# Recognition of a DUF995 domain-containing protein by a minibinder

A surface that mixes charged and nonpolar side chains poses a problem of solvation. Covering its nonpolar groups releases water favourably, but any charge covered along with them needs a new partner. The target here, a DUF995 domain-containing protein from Azohydromonas, presents such a surface across its strands and loops.

Target sequence: MQRTVFPRAALTALLAASVPSWAQELSFGELESRQPHRLSREELQQLWPGAAVSRVSARGNTHRWTNDADGSFIVSTDNAGAGSRAASSTHGKWSVSEDGRLCVTIEWRLLPTEDWCRYVFQTNDGYYTTRAESPGAADKVFRLDIRKKG

The starting design is a helical minibinder of 82 residues: GFSKELLVEIVSDFPELAEAIENMDQAKINELLDELDPVDKEDVVDKVFDMLDENDITDEALRDEIIKEVFTALKNFAKENQ

Here is the predicted structure of the unmutated complex.
Amino acid sequence: MQRTVFPRAALTALLAASVPSWAQELSFGELESRQPHRLSREELQQLWPGAAVSRVSARGNTHRWTNDADGSFIVSTDNAGAGSRAASSTHGKWSVSEDGRLCVTIEWRLLPTEDWCRYVFQTNDGYYTTRAESPGAADKVFRLDIRKKG
Amino acid sequence: GFSKELLVEIVSDFPELAEAIENMDQAKINELLDELDPVDKEDVVDKVFDMLDENDITDEALRDEIIKEVFTALKNFAKENQ
């Protein structure tokens, strides 16, 4: 009876871990399989003030903002493409709802004003939001790269 | 109006949306537009600005109007192309 692990079993496990997850779109069903923790009101109120958030868009533009403690933020965008568009900014306001959602109003210059509330989920690999309040398995999730205050 | 080929080019960074436009599938176009987060909608704006720059269209009011017309055209594409 073999009770010890041979080197071949360890080698096989190492080879199975090489699949990159670049650009793969994540569904809510897939997020649920990663044992997400939905942030509570208190957890959001501890996380969001002062946090620096960034997101790289499909064109490679980096959008950055810091969530000021007074409930305001300014989104700045670096243009990474070949075009001549200057860096831009827009203003927003954030709050945390009684039921633990992140609520945001964004006054875009050229797009309609955005006004929404979303739950925030944490996994071992980061933070995510959904558009739907009660998402189905096929609904998409948005990844947020959040750097805590500091 | 905007031609199908032009709209496909404008949203070329979003292949599923470009395919929905190619297929004239307004319900799918609307679904995909609603699923774009604000950062991705800014990518569409940035692409249009690049195309306007390439054609030496510099008037700020005209550039802003064209952006708004692009999103209107996307939302009404099948109706405009019946």
């Amino acid at each position: 009876m073999q009770r010890t692990v041979f080197p071949r079993a360890a080698l096989t496990a190492l080879l199975a871990a090489s699949v990159p997850s670049w650009a793969q779109e994540l569904s809510f069903g897939e997020l649920e399989s990663r044992q997400p923790h939905r942030l509570s009101r208190e957890e959001l109120q501890q996380l969001w003030p002062g946090a620096a958030v960034s997101r790289v868009s499909a064109r490679g533009n980096t959008h950055r903002w810091t969530n000021d403690a007074d409930g305001s933020f300014i989104v700045s965008t670096d243009n990474a493409g070949a075009g001549s568009r200057a860096a831009s900014s827009t203003h927003g306001k954030w709050s945390v709802s009684e039921d633990g959602r992140l609520c945001v109003t964004i006054e875009w210059r050229l797009l309609p004003t955005e006004d929404w509330c979303r739950y925030v989920f944490q996994t071992n690999d980061g933070y995510y939001t959904t558009r739907a309040e009660s998402p189905g398995a096929a609904d998409k999730v948005f990844r947020l790269d959040i750097r805590k205050k500091g | 109006g905007f031609s199908k080929e032009l709209l496909v080019e404008i949203v070329s960074d979003f292949p599923e949306l470009a395919e929905a436009i190619e297929n004239m599938d307004q319900a799918k176009i609307n679904e995909l537009l609603d699923e774009l987060d604000p950062v991705d909608k800014e990518d569409v704006v940035d692409k249009v600005f690049d195309m306007l720059d390439e054609n030496d269209i510099t008037d700020e009011a005209l550039r802003d109007e064209i952006i708004k017309e692009v999103f209107t055209a996307l939302k009404n594409f099948a109706k405009e192309n019946q």

All structures and binding effects described here are inferred by computation rather than observed. Each trial alters the parent sequence, meaning the best design so far, and is compared with it.

## Trial 1: Asp43Met and Asp53Ser

With Asp43Met and Asp53Ser, interaction with the target is predicted to be disfavoured. Both swaps remove negative charge from the binder's helix 4. Neither design can be placed reliably on the target, so contacts offer no explanation, and neither swap can be blamed alone. Both are dropped.

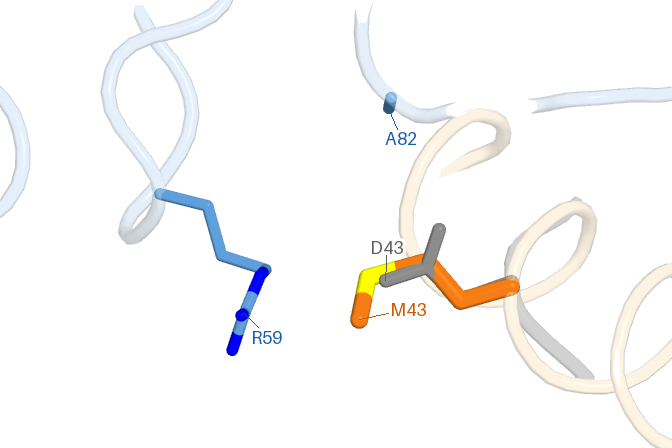
Asp43Met is shown with the old binder laid onto the new pose, the old side chain in gray, the new in orange, and target Arg59 and Ala82 in blue. Throughout, dashed lines are the polar contacts of just the one model drawn; the text counts only contacts that most of the models share.

## Trial 2: Asp53Glu

Carrying Asp53Glu, the modelled complex appears about as stable as that of the parent sequence. The swap keeps the charge on helix 4 and lengthens the side chain by a methylene group. The binding geometry remains uncertain, and Asp53 stays.

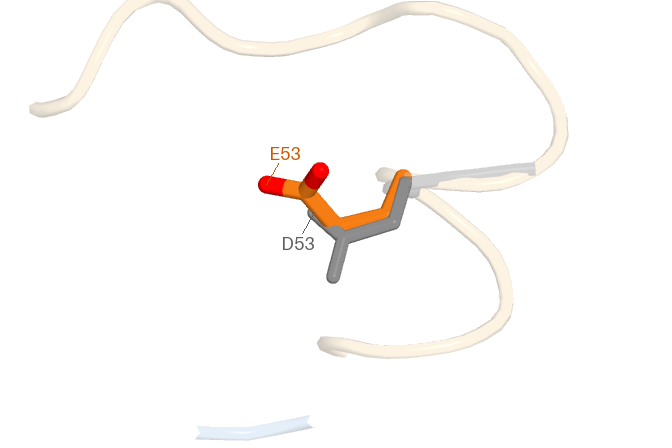
Asp53Glu is shown with the old binder laid onto the new pose and no target residue near enough to draw.

## Trial 3: Glu35Tyr

The binder with Glu35Tyr is a predicted hit comparable to the parent sequence. An aromatic ring replaces a carboxylate on helix 3, offering more surface to bury, yet no definite pose emerges. The swap is not kept.

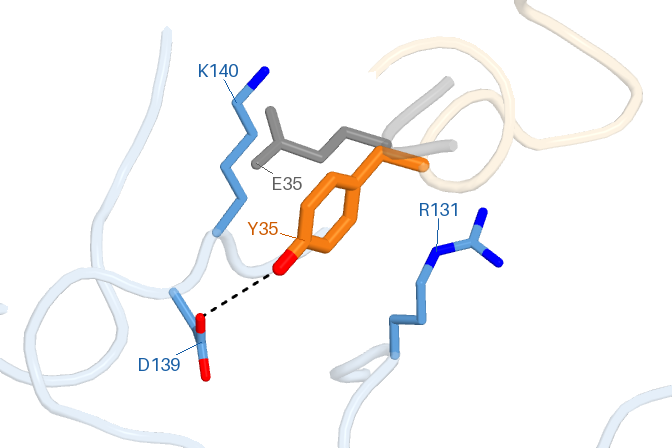
Glu35Tyr is shown with target Arg131, Asp139 and Lys140.

## Trial 4: Asp43Ser

If Asp43Ser is engineered into this binder, the target is expected to find it a looser partner. Serine can still form hydrogen bonds from helix 4, but it is shorter and neutral. The carboxylate may therefore matter, although no dependable pose shows how. Asp43 is retained.

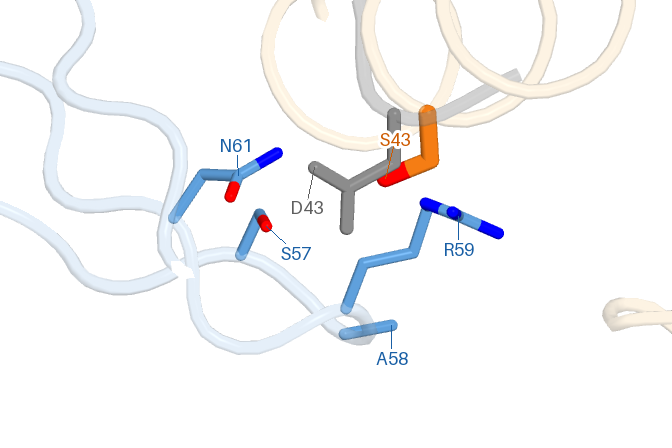
Asp43Ser is shown with target Ser57, Ala58, Arg59 and Asn61.

## Trial 5: Phe71Glu

Assessed for binding to the target, the Phe71Glu variant is predicted to bind less strongly than the parent sequence. Exchanging a nonpolar ring on helix 5 for a charge could harm packing within the binder or against the target, but the placement is too uncertain to tell. Phe71 stays.

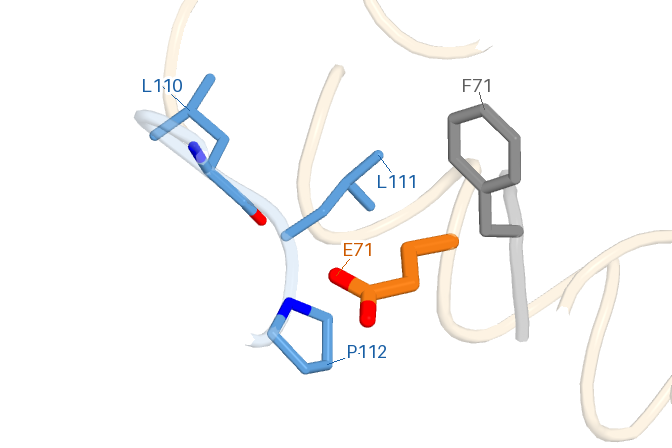
Phe71Glu is shown with target Leu110, Leu111 and Pro112.

## Trial 6: Asp43Arg

The binder is modified through Asp43Arg, and its computed affinity falls. This helix 4 swap reverses the charge and adds length, again without a settled pose. Since small serine also fares poorly, loss of aspartate is a likelier cause than bulk alone. The parent sequence stands.

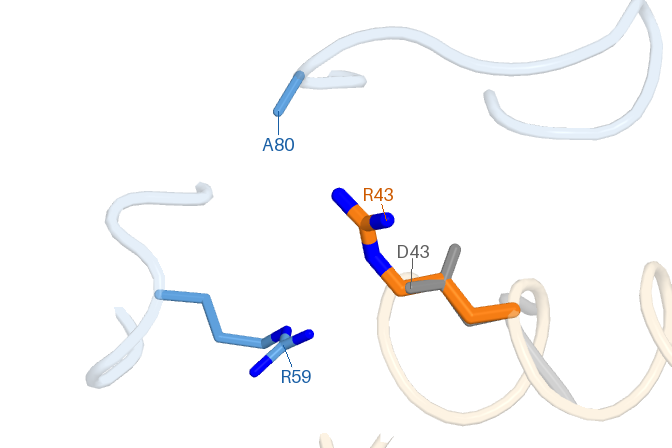
Asp43Arg is shown with target Arg59 and Ala80, the old binder laid onto the new pose.

## Trial 7: Lys47Arg

With Lys47Arg, interaction with the target is predicted to be essentially unaffected. Helix 4 keeps a positive charge here, now spread over a guanidinium group. Neither version has a well-defined interface, and Lys47 is retained.

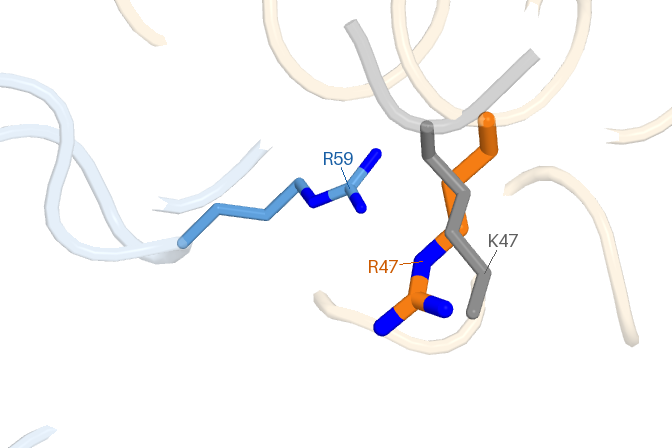
Lys47Arg is shown with target Arg59.

## Trial 8: Glu42Val and Phe71Lys

Carrying Glu42Val and Phe71Lys, the modelled complex appears less stable than that of the parent sequence. Helix 4 trades an acid for a small branched hydrocarbon, while helix 5 trades its ring for a charge. The result echoes Phe71Glu, but the pose is unresolved and the effect of valine cannot be separated out. Neither swap is kept.

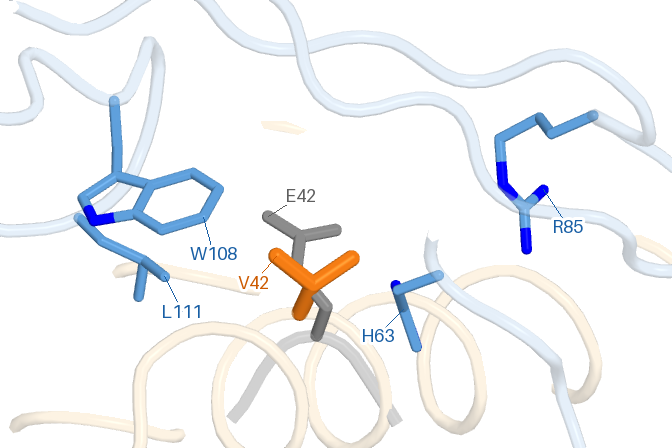
Glu42Val is shown with target His63, Arg85, Trp108 and Leu111.

## Trial 9: Asp37Asn

The binder with Asp37Asn is a weaker predicted hit than the parent sequence. In the loop before helix 4, asparagine preserves the approximate shape of aspartate while removing its charge. This suggests that the charge is useful, though no trustworthy contacts identify a partner. The swap is discarded.

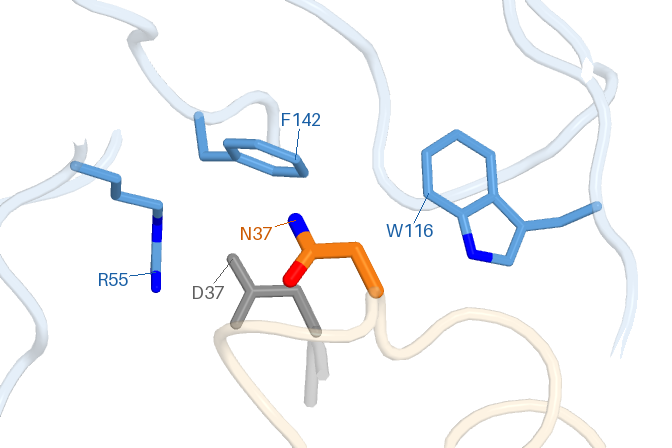
Asp37Asn is shown with target Arg55, Trp116 and Phe142.

## Trial 10: Glu42Met

If Glu42Met is engineered into this binder, the target is expected to find it a tighter partner. A well-defined pose now appears, with Met42 on helix 4 lying against target His63, Val75, Ser88, Ser89, Thr90 and Trp108.

Methionine is flexible and nonpolar, able to fit among aromatic rings and methyl groups. Glutamate in the same place would probably have to shed water without a strong countercharge, which may explain the difference. Glu42Met enters the parent sequence.

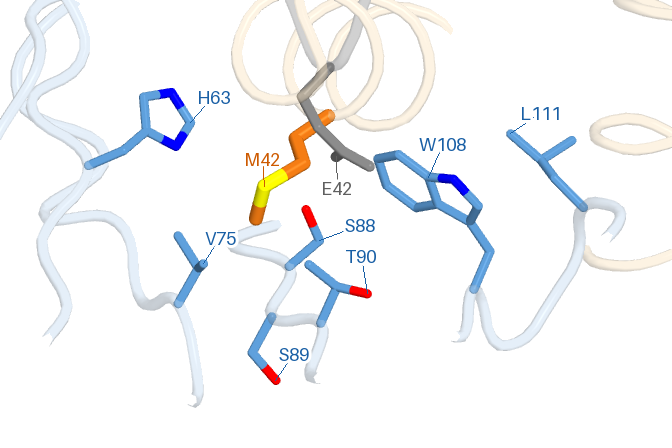
Glu42Met is shown with target His63, Val75, Ser88, Ser89, Thr90, Trp108 and Leu111.

## Trial 11: Phe14Met

The Phe14Met variant is predicted to bind the target more strongly than the parent sequence. Phe14, in a binder loop, rests against target Ala58, which methionine only grazes. Elsewhere, binder Lys41 gains packing against target Leu111, while binder Glu35 comes near the like charge of target Asp139.

These mixed changes do not clearly explain the gain, though the slimmer side chain may let the binder settle differently. The swap is carried forward.

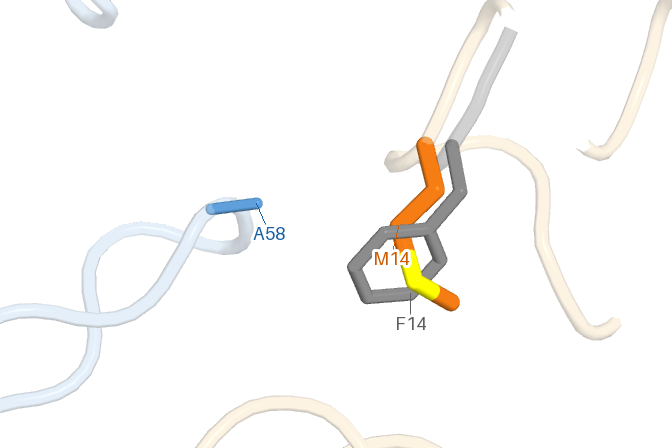
Phe14Met is shown with target Ala58.

## Trial 12: Asp37Glu and Ile67Val

The binder is modified through Asp37Glu and Ile67Val, and its computed affinity rises. In the binder's loop, Asp37 forms a salt bridge with target Arg55 and lies against Phe142. The longer Glu37 keeps the Phe142 contact and pairs with target Arg118 and Arg131. Binder Glu35 also gains a backbone hydrogen bond to Arg131 and no longer sits close to target Asp139.

On helix 5, Ile67 touches target Leu110, whereas the smaller Val67 makes no consistent contact. Better reach into the arginine cluster is a plausible reason for the gain, but neither swap is tested alone. Both join the parent sequence.

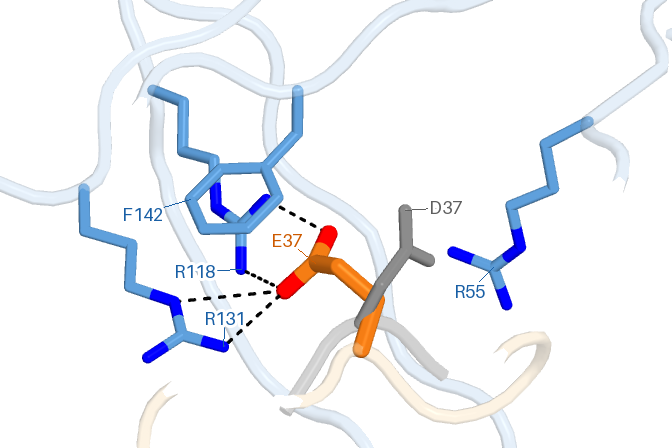
Asp37Glu is shown with target Arg55, Arg118, Arg131 and Phe142.

## Trial 13: Pro38Arg

With Pro38Arg, interaction with the target is predicted to be strongly disfavoured. Pro38, at the start of the binder's helix 4, nestles against target Trp108 and Glu114, and with arginine the binder no longer has a reliable pose. Proline is compact and suits the first turn of a helix. Arginine probably crowds this spot and brings positive charge toward the target's arginines. Pro38 stays.

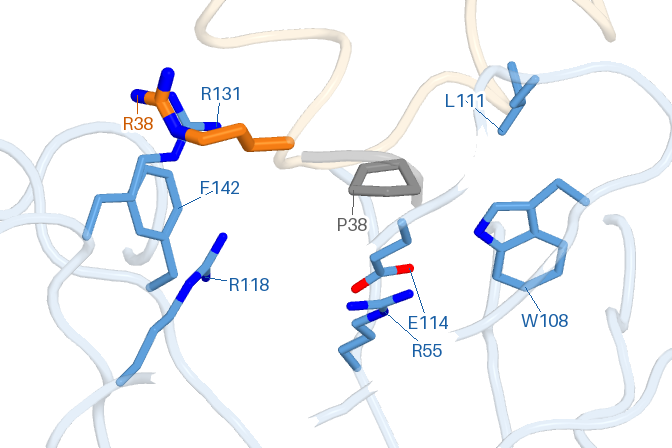
Pro38Arg is shown with the variant laid onto the earlier pose, among target Arg55, Trp108, Leu111, Glu114, Arg118, Arg131 and Phe142.

## Trial 14: Asp43Gly

Carrying Asp43Gly, the modelled complex appears far less stable than that of the parent sequence. Binder Asp43 forms hydrogen bonds with target Ser57 and Asn61 and with the backbone of Ala58 and Arg59. Glycine keeps none of these. The binder shifts, breaking the salt bridges from its Asp13 to target Arg59 and from its Glu37 to target Arg118 and Arg131, and new packing by its Met14 and Val39 does not appear to compensate.

Glycine may also loosen helix 4, but loss of a closely fitted polar anchor would account for the serine and arginine results too. Asp43 is retained.

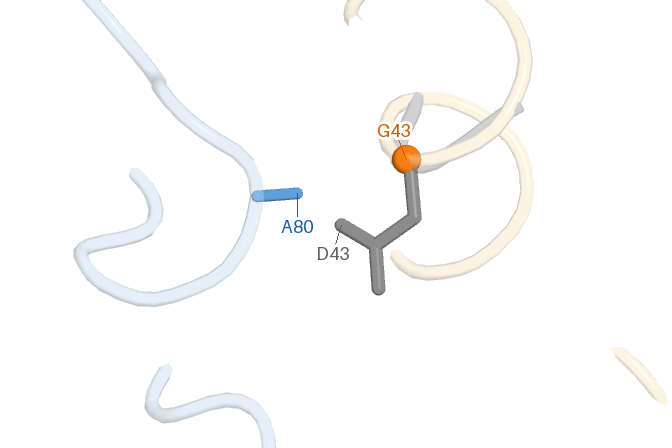
Asp43Gly is shown with target Ala80, the old binder laid onto the new pose.

## Trial 15: Lys41Phe

The binder with Lys41Phe is a much weaker predicted hit than the parent sequence. Lys41 on helix 4 lies along target Leu111, whereas phenylalanine meets Pro112 in a shifted pose. Binder Met14 and Asp40 gain contacts, but the salt bridges from binder Asp13 to target Arg59 and from binder Glu37 to target Arg118 disappear, as does binder Glu35's backbone hydrogen bond. A rigid ring apparently cannot stand in for the flexible, charged chain, and the swap is dropped.

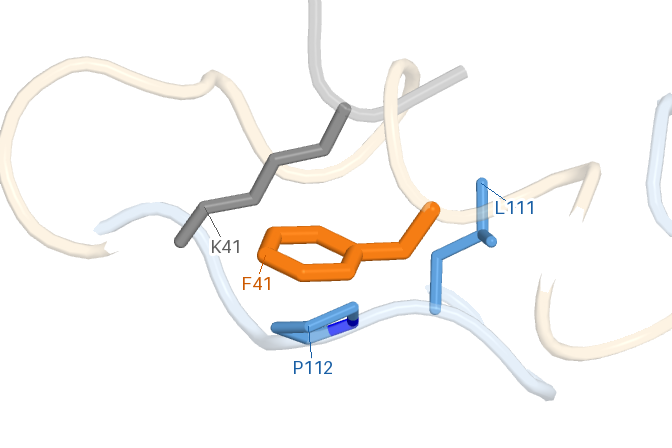
Lys41Phe is shown with target Leu111 and Pro112.

## Trial 16: Asp40Arg

If Asp40Arg is engineered into this binder, the target is expected to find it a far looser partner. Asp40 on helix 4 only brushes target Val56, Ser57 and Ala58, and arginine just skims Ser57, so local contacts explain little. Further away, binder Glu35 and Glu37 lose their bonds to target Arg131. Reversing a charge opposite an arginine-rich surface may be the underlying cost. Asp40 stays.

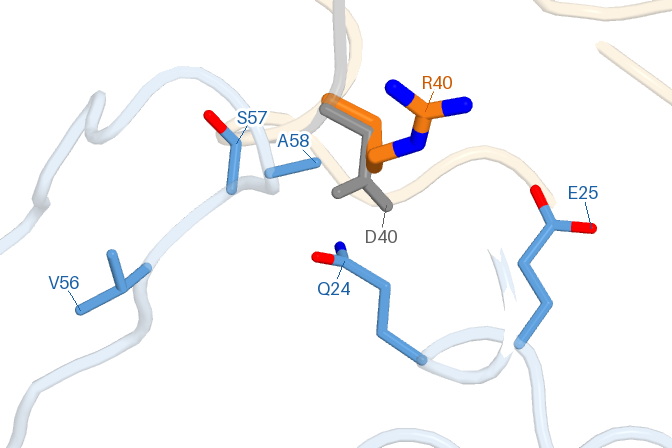
Asp40Arg is shown with target Gln24, Glu25, Val56, Ser57 and Ala58.

## Trial 17: Val45Ile

Assessed against the target, the Val45Ile variant is predicted to bind more strongly than the parent sequence. Val45 on helix 4 scarcely reaches target Leu110 and Leu111, while isoleucine, larger by one carbon, fits against Trp108 and Leu111. Better filling of this nonpolar space seems to outweigh a lost salt bridge between binder Asp50 and target Arg59. The swap is carried forward.

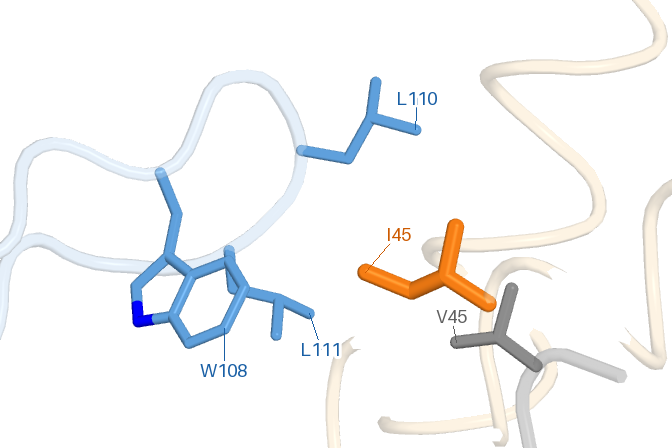
Val45Ile is shown with target Trp108, Leu110 and Leu111.

## Trial 18: Leu36Phe

The binder is modified through Leu36Phe, and its computed affinity falls. Loop residue Leu36 makes only glancing contact with target Arg131. Phe36 forms a backbone hydrogen bond to that arginine, and binder Glu35 gains a salt bridge with target Lys140. These apparent gains leave the decline unexplained. Leu36 is retained.

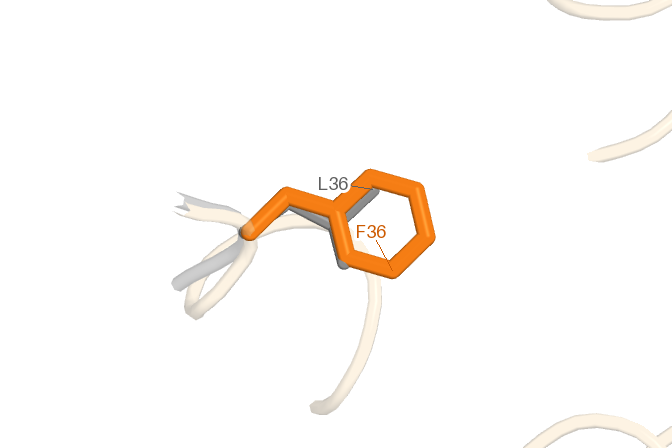
Leu36Phe is shown with no target residue near enough to draw.

## The resulting design

The best design overall carries Phe14Met, Asp37Glu, Glu42Met, Val45Ile and Ile67Val: GFSKELLVEIVSDMPELAEAIENMDQAKINELLDELEPVDKMDVIDKVFDMLDENDITDEALRDEIVKEVFTALKNFAKENQ

It is predicted to bind far better than the starting design, through a confidently modelled interface centred on helix 4.

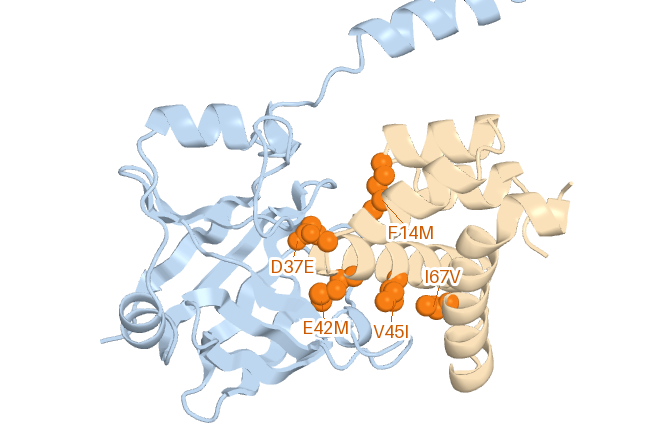
The final complex is shown with the target in pale blue, the binder in pale orange and the side chains that differ from the start as orange spheres.

## What this target wants from a binder

The predictions favour a nonpolar centre around target Trp108, supplied by the binder's compact Pro38, flexible Met42 and branched Ile45. In the final model, binder Phe49, Val67 and Phe71 extend this packing over target Leu110 and Leu111.

Around that centre, they favour well-placed acids. Binder Glu37 pairs with target Arg55, Arg118 and Arg131 in the final model, and binder Asp43 forms hydrogen bonds with target Ser57, Asn61 and His63. Binder Asp40 bonds to the backbone of target Ala58, while binder Asp13 and Asp64, both untested, pair with target Arg59 and Arg109 respectively. A flexible positive side chain suits position 41, where lysine lies against target Trp108 and Leu111 and pairs with Glu114.

The predictions argue against removing the binder's negative charge at 37 or 43, placing arginine at 38 or 40, putting a charge at 71, or introducing phenylalanine at 36 or 41. They favour matching each side chain's size and charge to its surroundings over simply adding bulk.